# Redesigning a minibinder for a Hexamita inflata protein

The target is the pyridoxamine 5'-phosphate oxidase N-terminal domain-containing protein from Hexamita inflata.

Target sequence: MSHWSTLKHLAQKYPITTMCHMDINGYPHMNLMHILESDKLGRFVISISKSSQKYQEIKGNKKGSWTIGSLLGEHAELSGDVEVLEFCPENEALFKEVWSEVLTRYGQEQMSAERVLLVMNVRDIKIISIQNKVVQQVKVQ

Starting binder: MSEEELLKALARVIFTALSALASPEEDPDPDKTLEEVKEKLRKLMKSNSPDVREYARLVMEQIENGADLLRMQEIHFDVRELAKKKANS

Modelled complex:
């Protein structure tokens, strides 16, 4: 992602993001979520509980949108297809890289049993600066 | 514990509080999580660093009096930046 360092800085400053997904009836839902990052993959990651209604809804409809940054200031809007990554040998390195506060709360064994990671295959990025009114739109697909 | 290590510990406590406050449905017991956060903040408010004591007090004040998530995120960012500064001094 050509804008990774800029987006990462925004996420580090404002780690609470809005995540939009489609519910079982096809209506959008917005939730506040803690956004995490993977430097190895150059991607953002959101962790959710397998017991949440969001888990089944996202598996059924991958379309989503995430915001990063301050909605009262500089922010980015990411749109694309969300993939649900289960804990398994293929994903182990990504799970270990995710920020330790979440892992510490649930522990390694408990996290693998109760949580999944969301990553987005980004189709569109808009970067907005209220002070500079700069809008950058990048089509990835 | 060095001042840098205290600031990093405080940042982790703030991160935990932000998660419990912003996404309580993702926490099995968010009230318990916030009580554990308060206990850790009370210890940090007794640390030997004036910056750590003041930031811990500000976060405690937010939790007890109605959190402003934007303000708490700004405090979290300031604490992390100060930790980097102390690491380089």
């Amino acid at each position: 992602m050509s804008h990774w360092s800029t987006l990462k800085h925004l996420a580090q400053k404002y780690p609470i993001t809005t995540m939009c997904h489609m519910d079982i009836n096809g209506y959008p839902h917005m939730n506040l979520m803690h956004i995490l990052e993977s430097d190895k993959l150059g991607r953002f990651v959101i962790s959710i509980s397998k017991s949440s209604q969001k888990y089944q809804e996202i598996k059924g409809n991958k379309k989503g949108s995430w915001t990063i940054g301050s909605l009262l200031g500089e922010h980015a809007e990411l749109s694309g297809d969300v993939e649900v990554l289960e804990f398994c040998p293929e994903n182990e390195a990504l799970f270990k890289e995710v920020w330790s506060e979440v892992l510490t709360r649930y522990g390694q064994e408990q996290m693998s049993a109760e949580r999944v990671l969301l990553v987005m295959n980004v189709r569109d990025i808009k970067i907005i600066s209220i002070q500079n009114k700069v809008v950058q739109q990048v089509k990835v697909q | 514990m060095s001042e840098e290590e205290l600031l990093k510990a405080l940042a982790r406590v703030i991160f935990t509080a932000l998660s419990a406050l912003a996404s309580p449905e993702e926490d099995p017991d968010p009230d318990k999580t916030l009580e554990e956060v308060k206990e850790k903040l009370r210890k940090l408010m007794k640390s030997n660093s004036p910056d750590v004591r003041e930031y811990a007090r500000l976060v405690m004040e937010q939790i007890e009096n109605g959190a402003d998530l934007l303000r708490m995120q700004e405090i979290h960012f300031d604490v992390r930046e100060l930790a980097k500064k102390k690491a380089n001094s």

Every structure and every effect on binding described here is computed, not measured.

## Step 1: R12G + E25D

With R12G + E25D, the binder's predicted association with the target seems to hold. R12, in helix 1, only grazes the target's T104, so glycine has little to lose. In the following loop, the shorter D25 keeps the salt bridge to the target's K54. The starting design stays.

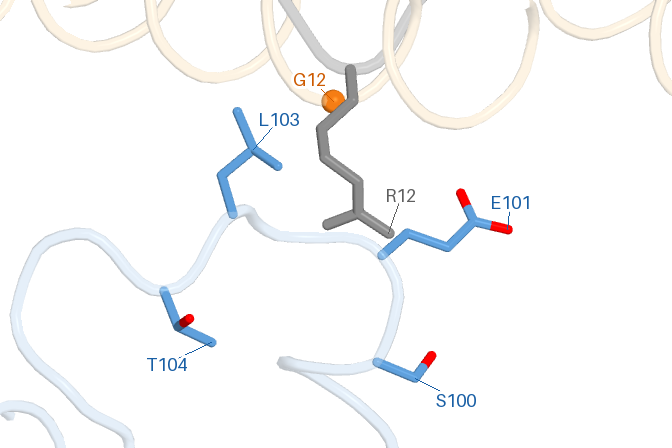
R12G near target L103 and T104, with the old side chain gray, the new one orange and the target's residues blue. These views use one predicted model apiece and draw its polar contacts as dashes; a bond that most other predictions lack is treated as absent in the text.

## Step 2: F15M + F77W

The modelled grip of the F15M + F77W variant on the target tightens. In helix 1, F15 lies against the target's H34, L36, E101 and V102, while flexible M15 settles on P15 and H34. In helix 4, the larger ring of W77 extends a contact with the target's K13 to H9 and Q12. Either change could be responsible, and both carry forward.

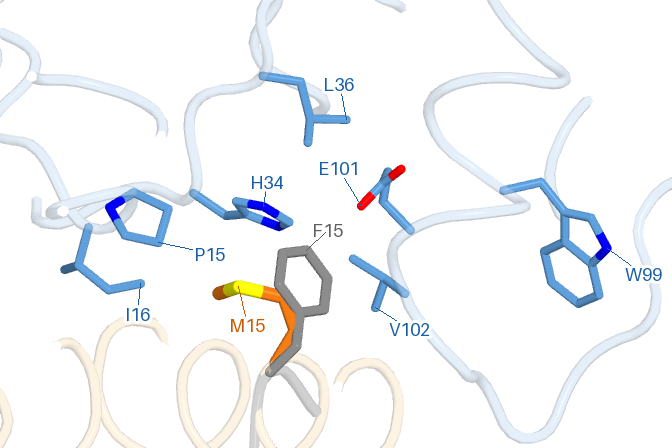
F15M among target P15, H34, L36, E101 and V102.

## Step 3: E25S + P28L + E36I + W77R

Computed for E25S + P28L + E36I + W77R: far weaker binding, with no reliable placement of the binder. The changes remove the acid paired with the target's K54, the proline on Y106, an acid near R105 and the ring against K13. Arginine beside that lysine might add repulsion, but the causes can't be separated.

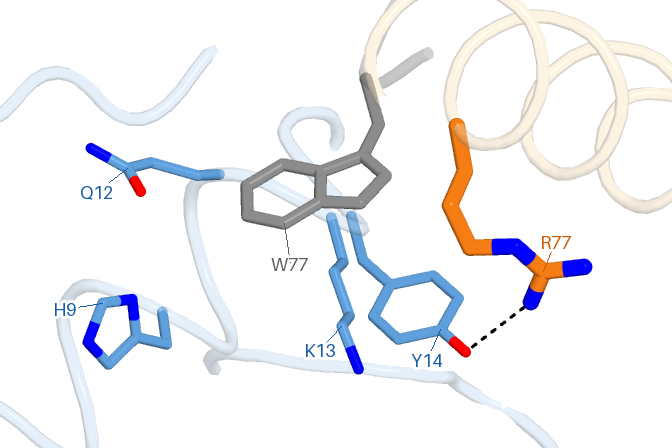
W77R beside target H9, Q12 and K13.

## Step 4: A22Y + Q73N

I'd call A22Y + Q73N a heavy loser for predicted binding. Q73, in helix 4, rests on the target's Y14, P15 and I16 and hydrogen-bonds to the I16 backbone. Asparagine, one carbon shorter, hardly reaches this patch. In helix 1, Y22 keeps alanine's contact with the target's I16 but loses L32, perhaps because the ring is too bulky.

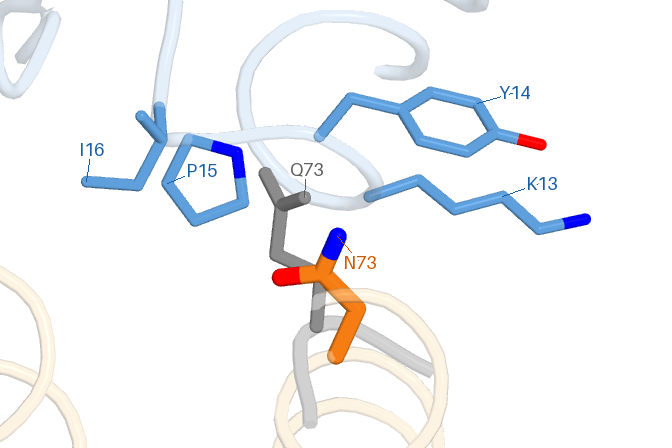
Q73N beside target Y14, P15 and I16.

## Step 5: L18K + A22S

L18K + A22S, compared with the best design so far, is predicted to reduce affinity sharply, and no trustworthy complex emerges. Both original helix 1 residues touch the target's I16, and A22 also meets its L32. Charged or polar replacements probably suit this greasy patch poorly.

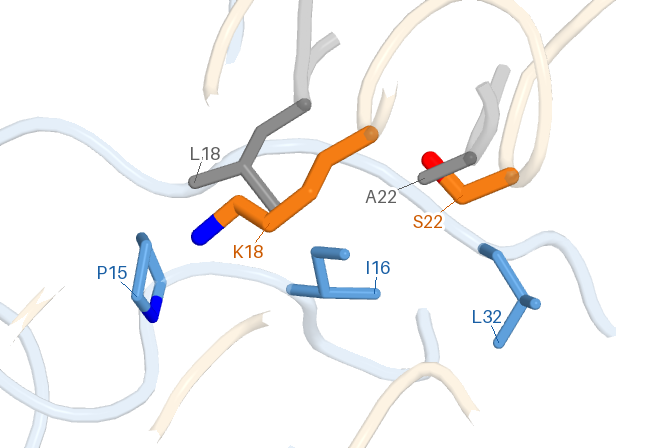
L18K and A22S near target P15, I16 and L32.

## Step 6: V52A + L70E

With V52A + L70E, the modelled association seems to improve. L70, in helix 4, leans on the target's Y14 and L72. Glutamate keeps the Y14 contact and hydrogen-bonds to the target's S70, which leucine's side chain cannot do. The binder's E74 also gains a hydrogen bond to Y14. Position 52, in helix 3, makes no lasting contact either way, though an indirect effect remains possible. Both changes are kept.

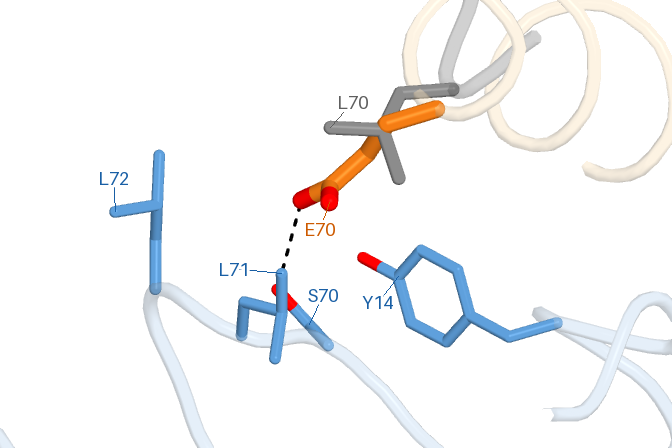
L70E among target Y14, S70, L71 and L72.

## Step 7: T33S + Q73N

The predicted grip of the T33S + Q73N variant loosens greatly. S33, in helix 2, preserves threonine's hydrogen bond to the target's R105. N73 again loses the bond to the target's I16 backbone, and the binder's E70 and E74 lose their new hydrogen bonds. The repeat suggests that glutamine's reach matters.

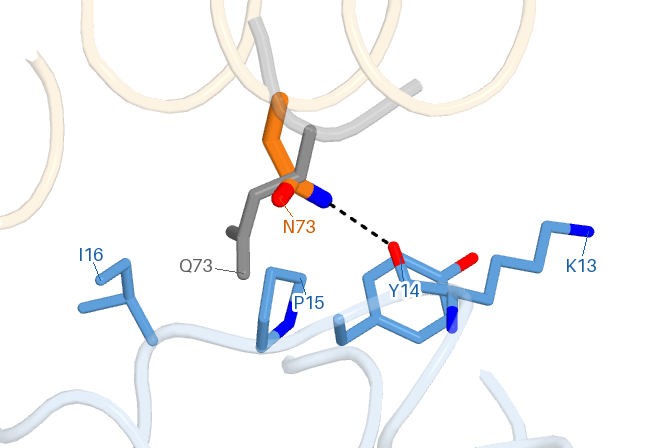
Q73N near target K13, Y14, P15 and I16.

## Step 8: M15N + P28E

Computed for M15N + P28E: much weaker binding. N15 hydrogen-bonds to the target's H34 but leaves P15, while loop residue 28 trades packing on the target's Y106 for a salt bridge with R105. The binder shifts, breaking the links from its S23 and E25 to the target's L32 and K54. The new polar contacts apparently don't compensate.

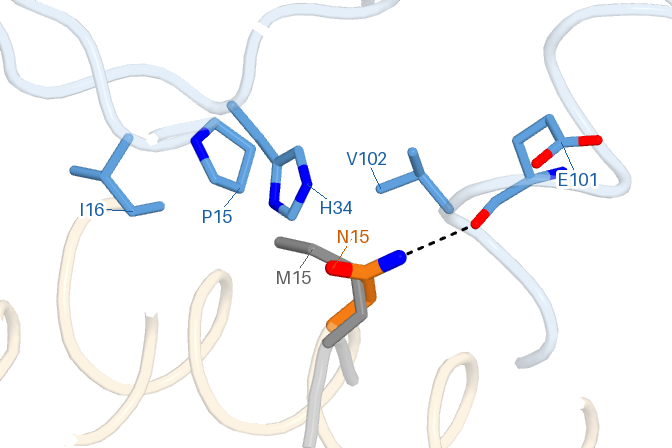
M15N beside target P15, I16 and H34.

## Step 9: E26Y + L69Y

I'd call E26Y + L69Y a loser for predicted binding. The binder's loop residue E26 forms salt bridges with the target's K54 and R115. Tyrosine touches M33 and R115 and bonds to the S47 backbone, but has no charge to offer this basic patch. The binder's Y69 gains packing on the target's L32, and the pose moves. The lost charge pairing may outweigh these additions.

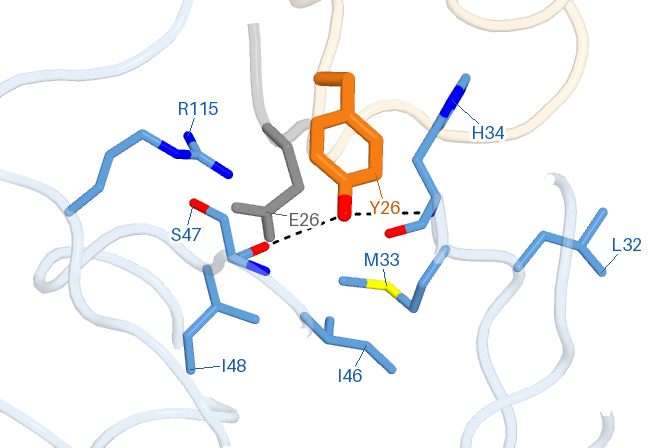
E26Y among target M33, S47 and R115.

## Step 10: L18N + S19V + E26Y + Q73A

L18N + S19V + E26Y + Q73A is predicted to cut affinity far below that of the best design so far, leaving the binder's position uncertain. The replaced side chains supplied packing on the target's I16, hydrogen bonds to H34 and the I16 backbone, and salt bridges to K54 and R115. That is plausibly too much to lose together.

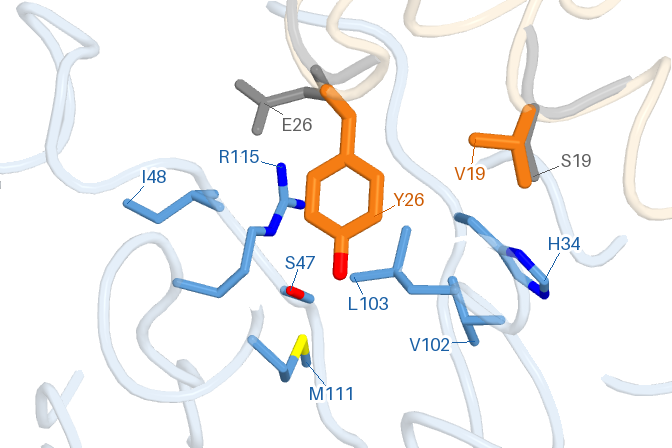
E26Y and S19V overlaid on the earlier pose, near target H34, I48 and R115.

## Step 11: E26Q + L69K + Q73W + W77M

With E26Q + L69K + Q73W + W77M, the computed association seems to deteriorate badly, and no convincing arrangement appears. Q26 lacks the charge that paired with the target's K54 and R115, and K69 brings a charge near its hydrophobic L32. The binder also gives up its backbone-bonding glutamine and the broad ring at 77. Any of these could contribute.

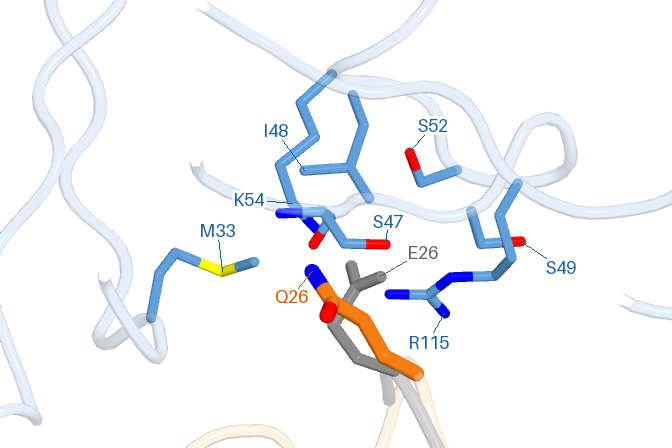
E26Q overlaid on the earlier pose, near target M33, K54 and R115.

## Step 12: E26I + P28V + E36W + R80H

The modelled grip of the E26I + P28V + E36W + R80H variant loosens drastically. V28 still meets the target's Y106, but I26, W36 and H80 find no stable partners, and the binder moves. R80 only brushed the target's Q12, whereas the glutamates paired with its K54, R115 and R105, so lost charge pairing is one possible explanation.

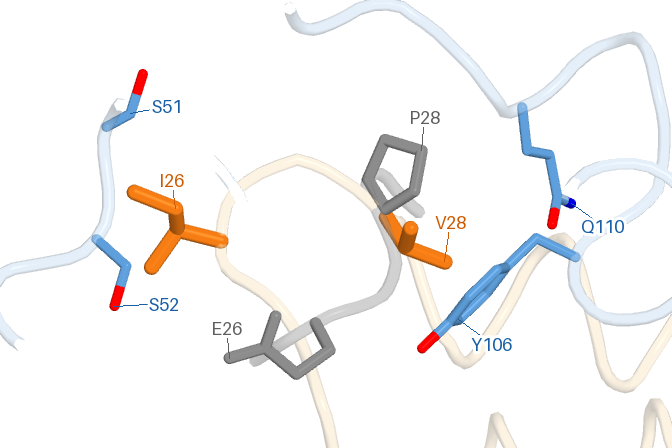
E26I and P28V near target S52 and Y106, with the old binder overlaid on the new pose.

## Step 13: S19A + S23M + K32Y + Q62H

Computed for S19A + S23M + K32Y + Q62H: tighter binding. The serines hydrogen-bonded to the target's H34 and L32 backbone. Now A19 touches the target's Y106, and M23 stretches from the loop across its L32, M33 and H34. The binder's R12 and M15 also reach Y106, while E26 sheds some contacts but keeps its salt bridges.

Broader nonpolar packing may more than repay the lost hydrogen bonds. The binder's Y32 and H62 make no persistent contact, but no change is tested alone. All four carry forward.

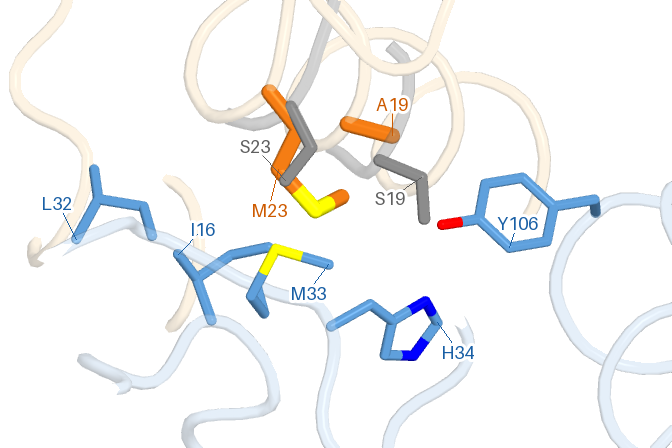
S19A and S23M beside target L32, M33, H34 and Y106.

## Step 14: M15F + Q73W

I'd call M15F + Q73W a big loser for predicted binding, with no dependable pose to inspect. M15 was nestled among the target's P15, H34, R105 and Y106, and Q73 also touched P15 while bonding to the I16 backbone. Bulky rings may fit this area poorly.

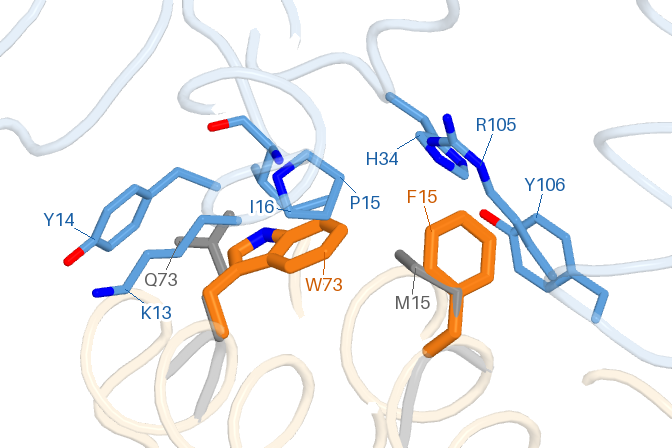
M15F and Q73W overlaid on the earlier pose, near target P15, I16, H34 and Y106.

## Step 15: M15F + L18I

M15F + L18I, compared with the best design so far, is predicted to reduce affinity greatly. Both positions keep their target partners, so their contacts don't explain the drop. Elsewhere, the binder's A22 leaves the target's L32, and its R80 approaches the target's like-charged R105. A change in side-chain shape may have disturbed the wider fit.

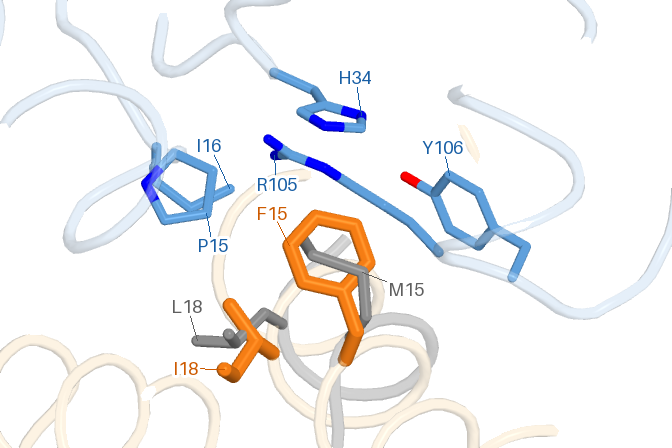
M15F and L18I among target P15, I16, H34, R105 and Y106.

## Step 16: M23E + Q73L

With M23E + Q73L, the predicted association seems to deteriorate severely, and the binder has no clear docking position. Glutamate puts a charge where methionine covered the target's L32, M33 and H34, which is probably costly to bury. Leucine's side chain cannot reproduce glutamine's hydrogen bond to the target's I16.

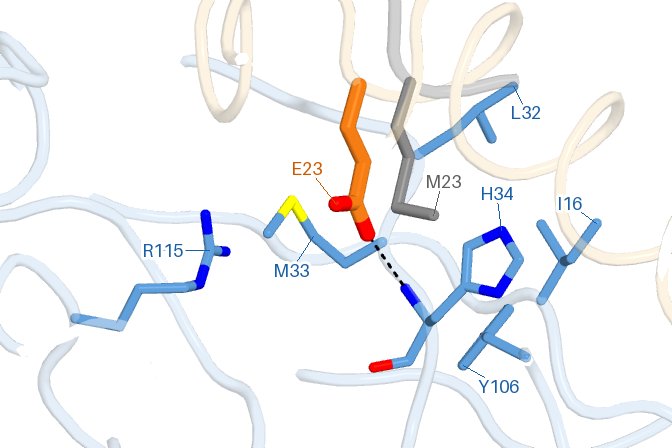
M23E overlaid on the earlier pose, beside target L32, M33 and H34.

## Step 17: M15L + T16A + A19P + E26R

The computed grip of the M15L + T16A + A19P + E26R variant loosens sharply. L15 keeps most of methionine's packing, and A16 loses only a glancing contact. P19 moves from the target's Y106 to H34 and may distort helix 1. With its charge reversed, R26 abandons the target's K54 and R115 for E57 and H29 as the binder shifts.

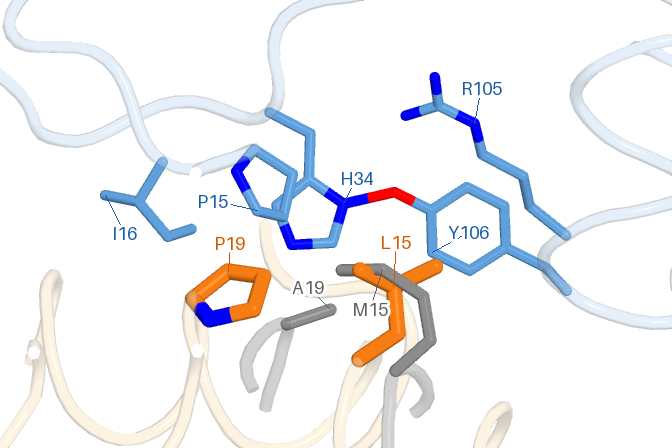
M15L and A19P near target P15, H34, R105 and Y106.

## Step 18: L69M + R80Y

Computed for L69M + R80Y: far weaker binding. These helix 4 residues only skimmed the target's L32 and Q12, and neither replacement holds a contact. The binder's R12 even gains a hydrogen bond to the target's T104 backbone. The contacts leave this result unexplained.

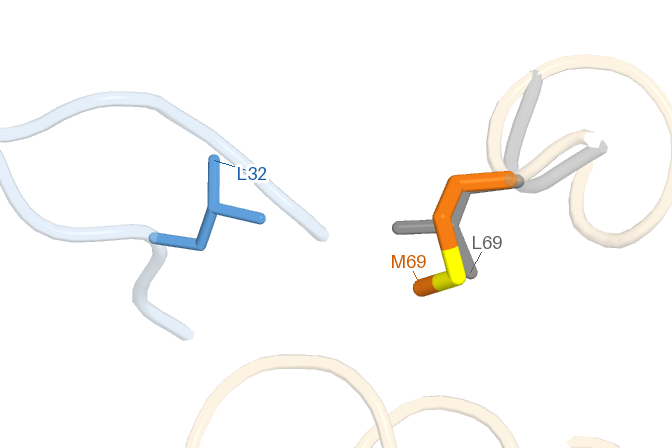
L69M near target L32.

## The resulting design

The best design overall comes from step 13 and carries F15M + S19A + S23M + K32Y + V52A + Q62H + L70E + F77W. It is predicted to bind far better than the starting design, with a confidently modelled interface.

Final binder: MSEEELLKALARVIMTALAALAMPEEDPDPDYTLEEVKEKLRKLMKSNSPDAREYARLVMEHIENGADLERMQEIHWDVRELAKKKANS

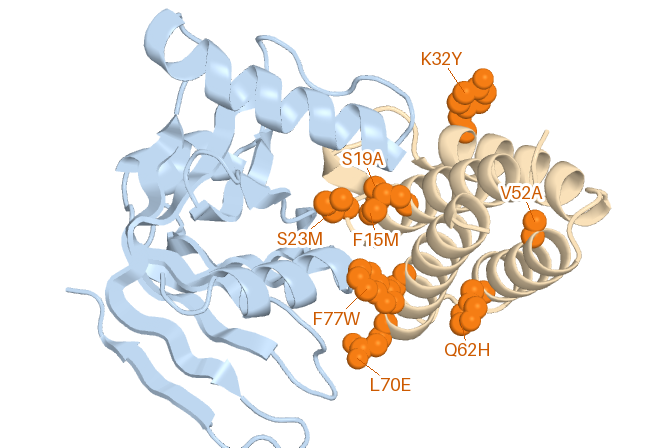
The whole final complex, with the target pale blue, the binder pale orange and side chains that differ from the start as orange spheres.

## What this target wants

The predictions favor nonpolar packing on the target's P15, I16, L32 to H34, and Y106. The binder supplies it with flexible methionines at 15 and 23, leucine at 18 and small alanines at 19 and 22. Beside them, acidic loop residues at 25 and 26 pair with the target's K54, and E26 also with R115. Aspartate appears acceptable at 25.

In helix 4, the favored residues are glutamine at 73 to reach the target's I16 backbone, glutamates at 70 and 74 to hydrogen-bond with its S70 and Y14, and tryptophan at 77 to cover its H9, Q12 and K13.

Because changes always come in groups, these preferences are inferences. Within that limit, the predictions argue against replacing the binder's Q73 or E26, putting polar side chains at 15, 18, 22 or 23, and placing aromatic rings at 15 or 22. Even conservative swaps and changes at the rim of the interface can come with large losses in predicted binding.